Changing a minibinder against a PAAR domain-containing protein

The starting design is a 70-residue minibinder that lays its first strand along a strand of its target, a PAAR domain-containing protein from Enterobacterales. All structures and binding effects here are computed rather than measured.

Target sequence: MPVGHFLFQDDKTSCGGVITEGVSDHMHFGRLQACEDHSVTCGKHTGLFKIIGGLPDDFIHGRRIAGTLHSISTCPCRAEFVPSIYTDTYEFLPQQI

Starting design: QLEPGKTYTILRMRLYQESNGKYILSGLFRDENGERHKVDIEVPPKDAEKMRNNSKEILREFERYIYRNQ

In silico complex, binder last:
């Protein structure tokens, strides 16, 4: 089962773009949580694009939380995202606690 | 409410700081019956720093919380 990673401001796209927006009151050590409709650049095309797709049941202020298994960029590359934070994850194997 | 010794699927876990400076360790767990359990723990900054880039420490904190509330 694949492991998903959450995304943050300053995370890169597979095309050399950068997430430029995040939620100011949800940070991971200074990195703002990224959500659907947040802004992203493209490494190949000028302009500002958006994150589309998010976790179906996870919202911050009405926006779905962005994740590597659910999100792509609206840029012409349709780029995927490269996570930089690996401890904020989802869709794990069973754990005994 | 999580029970010690039971098996859960971790649906997600996140460590984040709110704008007021508080650190929250958040997890969502699915039990063997398919029921979902959300756990949000306020953690001191020194403990949050230990959990930075350390999934084992994150899981240990969830365990501490479970046993502390028995």
């Amino acid at each position: 089962m694949p492991v998903g990673h959450f995304l943050f401001q300053d995370d890169k796209t597979s095309c050399g773009g950068v997430i430029t927006e995040g939620v100011s009151d949800h940070m991971h050590f200074g990195r703002l949580q990224a959500c659907e409709d947040h802004s992203v650049t493209c490494g190949k095309h000028t302009g500002l694009f958006k994150i589309i797709g998010g976790l179906p049941d996870d919202f911050i202020h009405g926006r779905r939380i962005a994740g590597t298994l659910h999100s792509i960029s609206t840029c012409p590359c349709r780029a995927e995202f490269v996570p930089s934070i690996y401890t904020d994850t989802y869709e794990f194997l069973p754990q005994q606690i | 409410q999580l029970e010690p010794g039971k098996t859960y699927t971790i649906l997600r876990m996140r460590l984040y700081q709110e704008s007021n400076g508080k650190y929250i360790l958040s997890g969502l767990f699915r039990d063997e019956n398919g029921e979902r359990h959300k756990v949000d723990i306020e953690v001191p900054p020194k403990d949050a720093e230990k959990m930075r880039n350390n999934s084992k420490e994150i899981l240990r904190e969830f365990e501490r919380y479970i046993y502390r509330n028995q």

Binder I10, L11 and M13 make backbone hydrogen bonds with target F92, E91 and T89. Further along, binder L15 to S19 follow the target loop from D25 to F29, while binder R12 and R36 form salt bridges with target D58 and D57. Each mutant is made from the running best, initially this design.

1. Binder loop residue R52 rests against target F29, and E63 in helix 2 grazes target Q96 and I97. How does R52->A with E63->K stack up against the running best? Result: behind it in predicted binding. No reliable pose emerges, and the cost cannot be assigned to either the shortened side chain or the reversed charge.

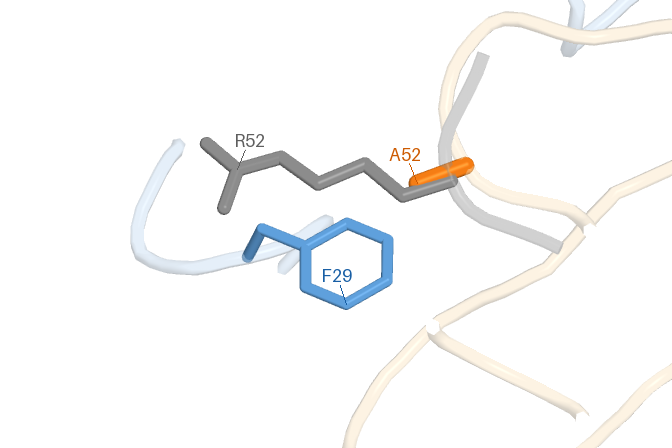
R52->A beside target F29, with the old side chain gray, the new one orange and the target blue. These views use one predicted model apiece and draw its polar contacts as dashes; the text counts only contacts that most of the models share.

2. Binder I10, in strand 1, adds packing against target F92 and Q95 to its backbone bond. Is I10->E favourable or unfavourable? Result: neither; the prediction looks neutral, and isoleucine stays. Glutamate only brushes target E91. Elsewhere, binder R14 gains target I65 and binder Y23 loosens from target F29, so gains may offset losses.

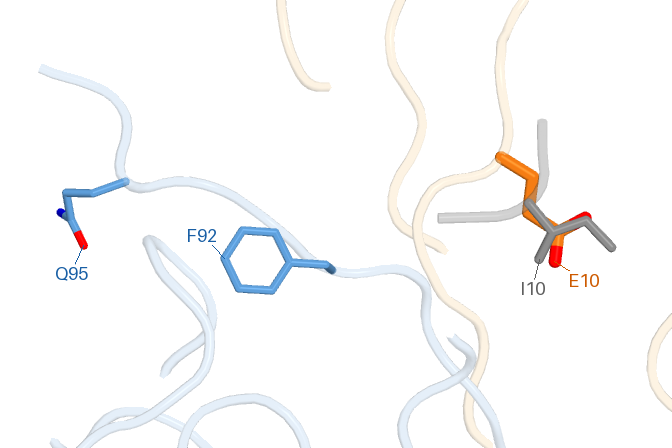
I10->E with target F92 and Q95.

3. Binder A48, in helix 1, just reaches target F29. Does the A48->L mutant bind less well? Result: no, it is predicted to bind better, and becomes the running best. Leucine also only skims F29, and binder Y23 loses its packing there, so the contacts do not explain the gain.

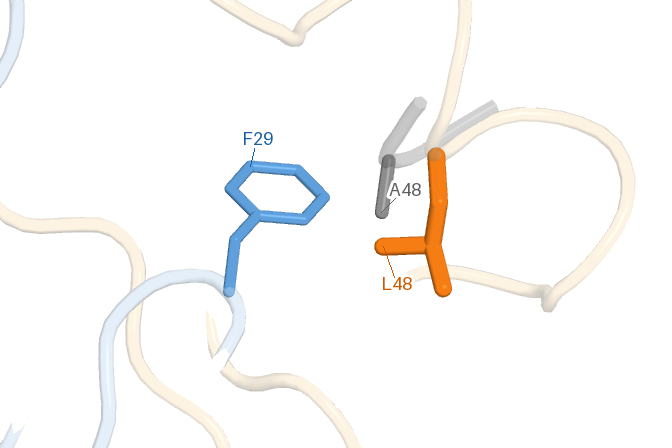
A48->L with target F29.

4. Binder R12, in strand 1, lies against target F6 and Y90 and pairs with D58, while binder R52 meets target F29. Would R12->L with R52->M mature affinity? Result: no, predicted affinity erodes sharply. The binder has no dependable placement. Losing the salt bridge is a plausible cause, but neither change is tested alone.

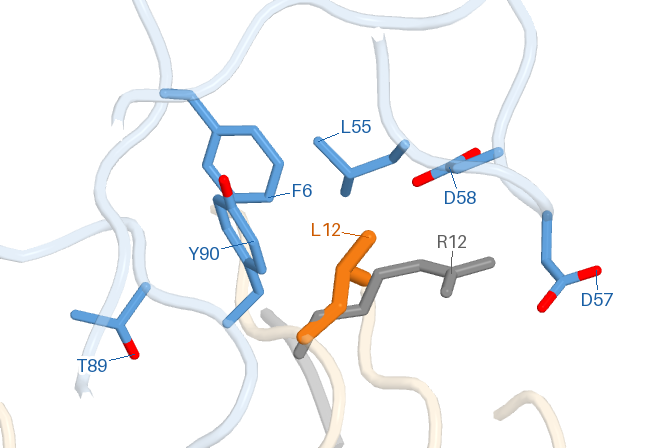
R12->L with target F6, L55, D57, D58, T89 and Y90.

5. Binder Y23, in strand 2, now lightly touches target M27 and F29. Would Y23->F make a poorer binder? Result: yes, a poorer one in the prediction. Removing the hydroxyl leaves no trustworthy pose to inspect, though it suggests that the ring's size or polar group matters.

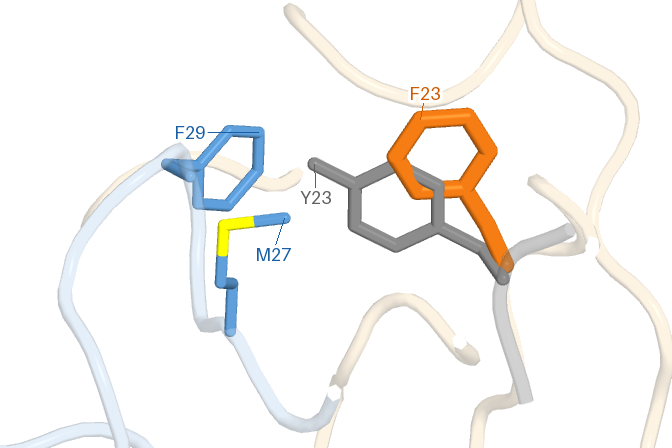
Y23->F with target M27 and F29.

6. Binder R14, in strand 1, sits against target F6 and D88. How does R14->K compare with the running best? Result: far behind in modelled binding. The pose becomes uncertain. Lysine keeps the charge, so the site probably depends on arginine's reach or its flat, hydrogen-bonding guanidinium group.

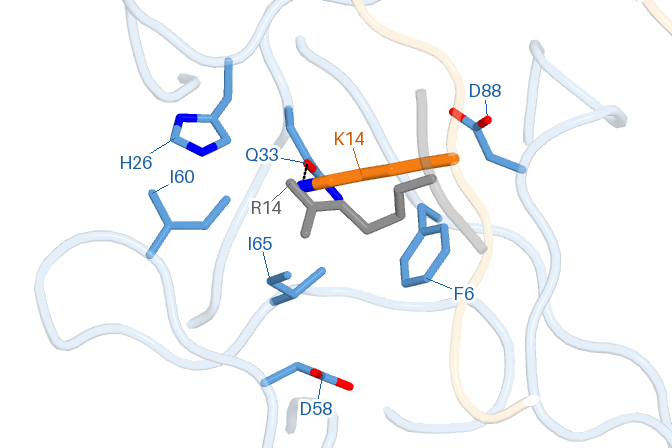
R14->K with target F6, H26, Q33, D58, I60, I65 and D88.

7. Binder Y23 still sits at the fringe of target M27 and F29. Is Y23->W favourable or unfavourable? Result: favourable for predicted binding, and it is carried forward. Tryptophan nestles against target H28 and F29, and its larger ring likely covers this loop better than tyrosine or phenylalanine can. Binder E63 also gains target I97, while binder T9 loses target P94.

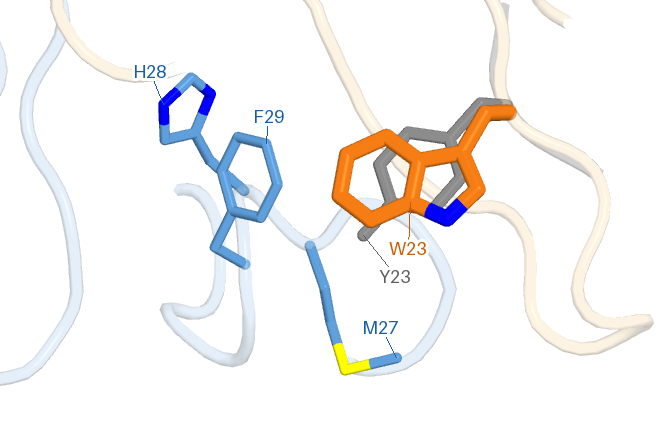
Y23->W with target M27, H28 and F29.

8. Binder L15, in strand 1, contacts target H28 and F29, and its backbone bonds to target H28 and D88. Binder E63 leans on target I97. Does L15->F with E63->R bind less well? Result: yes, it is expected to bind far less well. No clear pose remains. Phenylalanine may crowd the loop, but the charge reversal could also be responsible.

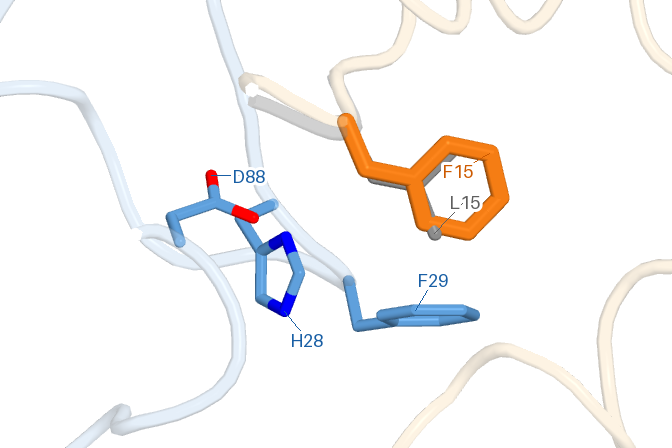
L15->F with target H28, F29 and D88.

9. Binder I10 now shares backbone bonds with target F92 and L93 and touches target Q95. Would I10->L count as affinity-maturing? Result: yes, computed affinity rises, giving a new running best. Leucine keeps the F92 backbone bond and packs against that residue, and binder R12 adds a salt bridge to target D57. Moving the side chain's branch point may let the strand settle better.

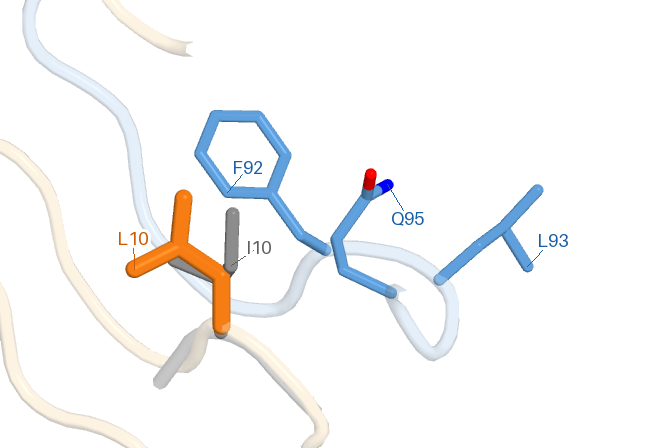
I10->L with target F92, L93 and Q95.

10. Binder L10 holds target F92, and Q17, further along strand 1, bonds to the backbone of target M27. Suppose L10->M and Q17->E are present: is this a poorer binder? Result: yes, a much poorer one by prediction. Methionine contacts target F92 and Q95 without the backbone bond, while glutamate keeps its bond and packs against M27. Binder R12 loses target L55 and D57, which may matter, though neither change can be singled out.

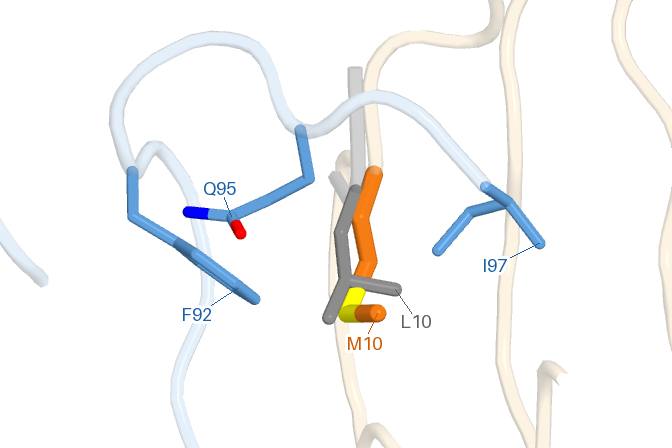
L10->M with target F92, Q95 and I97.

11. Binder Y16, in strand 1, lies on target H26. How does Y16->F stack up? Result: roughly level in predicted binding, so tyrosine stays. Phenylalanine makes the same contact, suggesting that the ring does the work here.

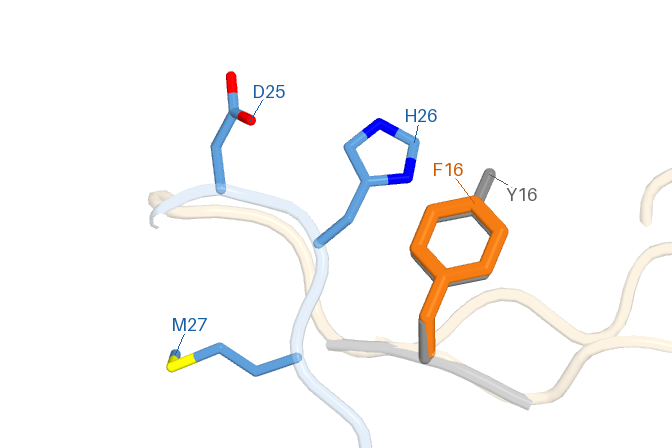
Y16->F with target D25, H26 and M27.

12. Binder L10 meets target F92 through both packing and a backbone bond. Is L10->Y favourable or unfavourable? Result: unfavourable, as modelled. Tyrosine trades F92 for target Q95. Binder R12 loses target L55 and D57, and binder R14 loses target D88. New contacts, from binder R14 to target H26 and binder S55 to target T87, apparently cannot compensate. The bulky ring may shift the strand.

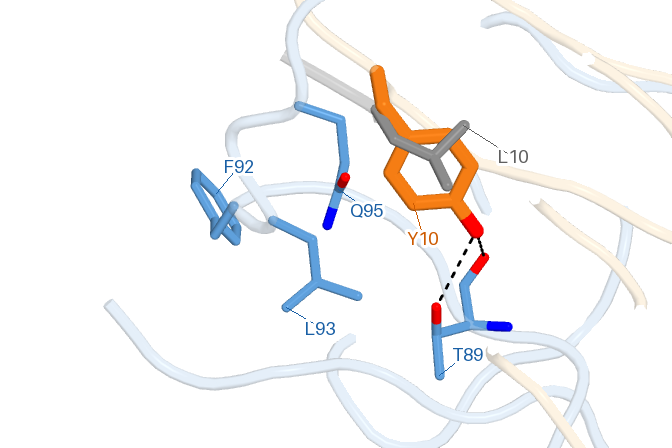
L10->Y with target T89, F92, L93 and Q95.

13. Binder P4, in the opening loop, grazes target I97. Does the P4->L mutant bind less well? Result: no, predicted binding is about the same, and the change is not kept. Leucine finds no lasting target contact, as might be expected at the edge of the interface.

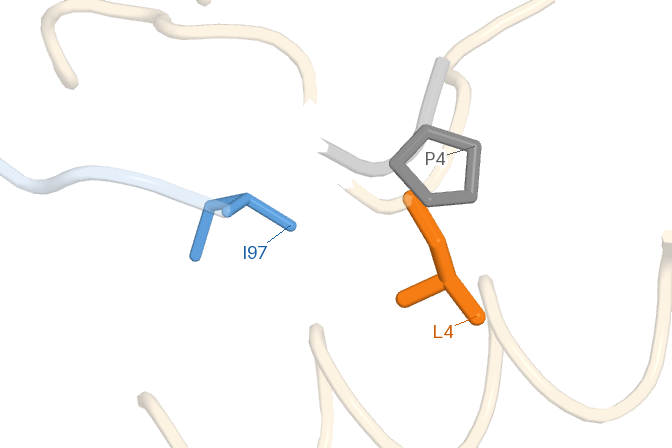
P4->L with target I97.

14. Binder L11, in strand 1, pairs backbones with target E91. Would L11->V mature affinity? Result: no, it erodes predicted affinity. The bond survives, but binder R12 loses target L55 and D57, and binder R14 loses target D88. Valine branches close to the backbone and may nudge these arginines out of position.

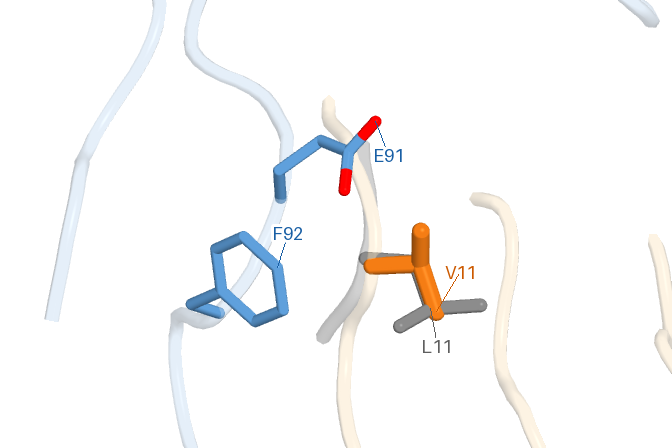
L11->V with target E91 and F92.

15. Binder loop residue T7 brushes target Q95 and Q96. Would T7->I make a poorer binder? Result: no, it is predicted to be about as good, and threonine stays. Isoleucine settles against Q96, but this contact with the target's tail seems to add little.

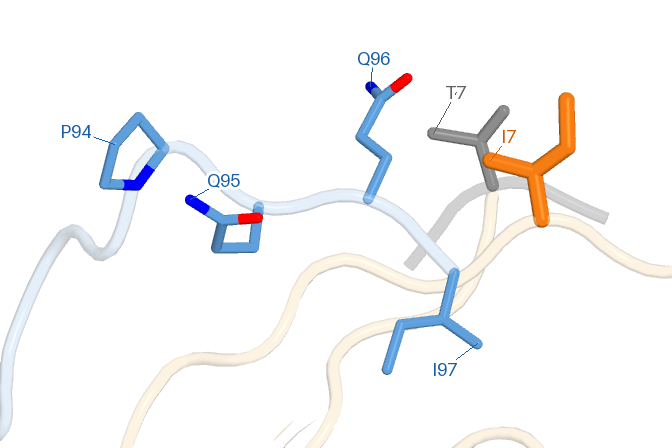
T7->I with target P94, Q95, Q96 and I97.

16. Binder M13, in strand 1, bonds to the backbone of target T89 and rests on target F92. Binder K22, in strand 2, has no persistent target contact. How does M13->S with K22->R compare with the running best? Result: ahead in predicted binding, and both are kept. Serine retains the backbone bond but gives up F92, and arginine finds no steady partner on the target. The contacts do not explain the gain, and neither change can take sole credit.

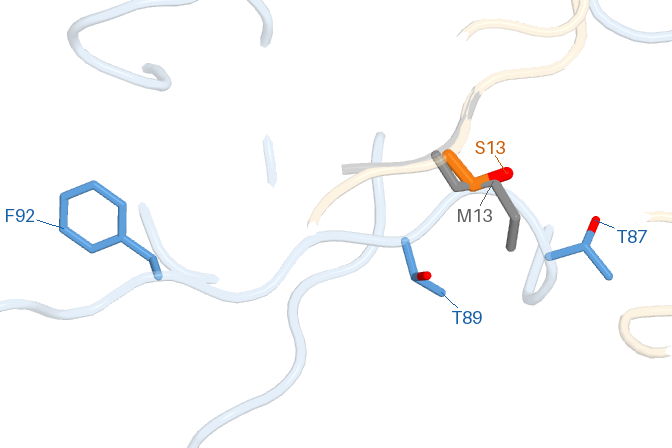
M13->S with target T87, T89 and F92.

The overall best design carries I10->L, M13->S, K22->R, Y23->W and A48->L. It is predicted to bind far better than the start, with a confidently modelled interface.

Final design: QLEPGKTYTLLRSRLYQESNGRWILSGLFRDENGERHKVDIEVPPKDLEKMRNNSKEILREFERYIYRNQ

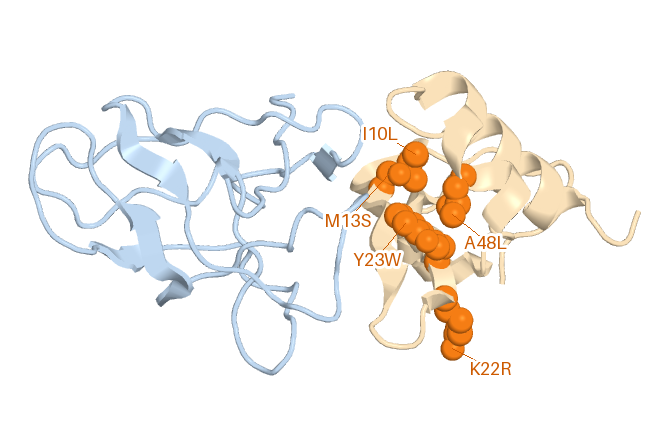
The final complex, with the target pale blue, the binder pale orange and side chains that differ from the start as orange spheres.

What does this target want? The predictions favour a binder strand anchored by backbone hydrogen bonds, from positions 11 and 13 to target E91 and T89, from 15 to target H28 and D88, and from 17 to target M27. Arginines supply key side-chain contacts. Binder R12 bridges target D57 and D58 and lies against L55 and Y90, with binder R36 also reaching D57. Binder R14 meets target F6, I65 and Q33.

At the target's H26 to F29 loop, the predictions favour tryptophan at binder position 23 and accept tyrosine or phenylalanine at 16, with L15 and R52 retained. Leucine is the best residue tried at 10, 11 and 48. At 10, its benefit seems to follow the R12 salt bridge to target D57 more than its own contact with target F92, which is absent from the final interface.

The predictions argue against lysine at binder position 14, phenylalanine at 23, tyrosine at 10 and valine at 11. Changes at 12, 15, 17, 52 and 63, and methionine at 10, lose only as parts of pairs, so their individual costs are unknown. Extra hydrophobic bulk at 4 or 7, near the target's tail, brings no predicted gain.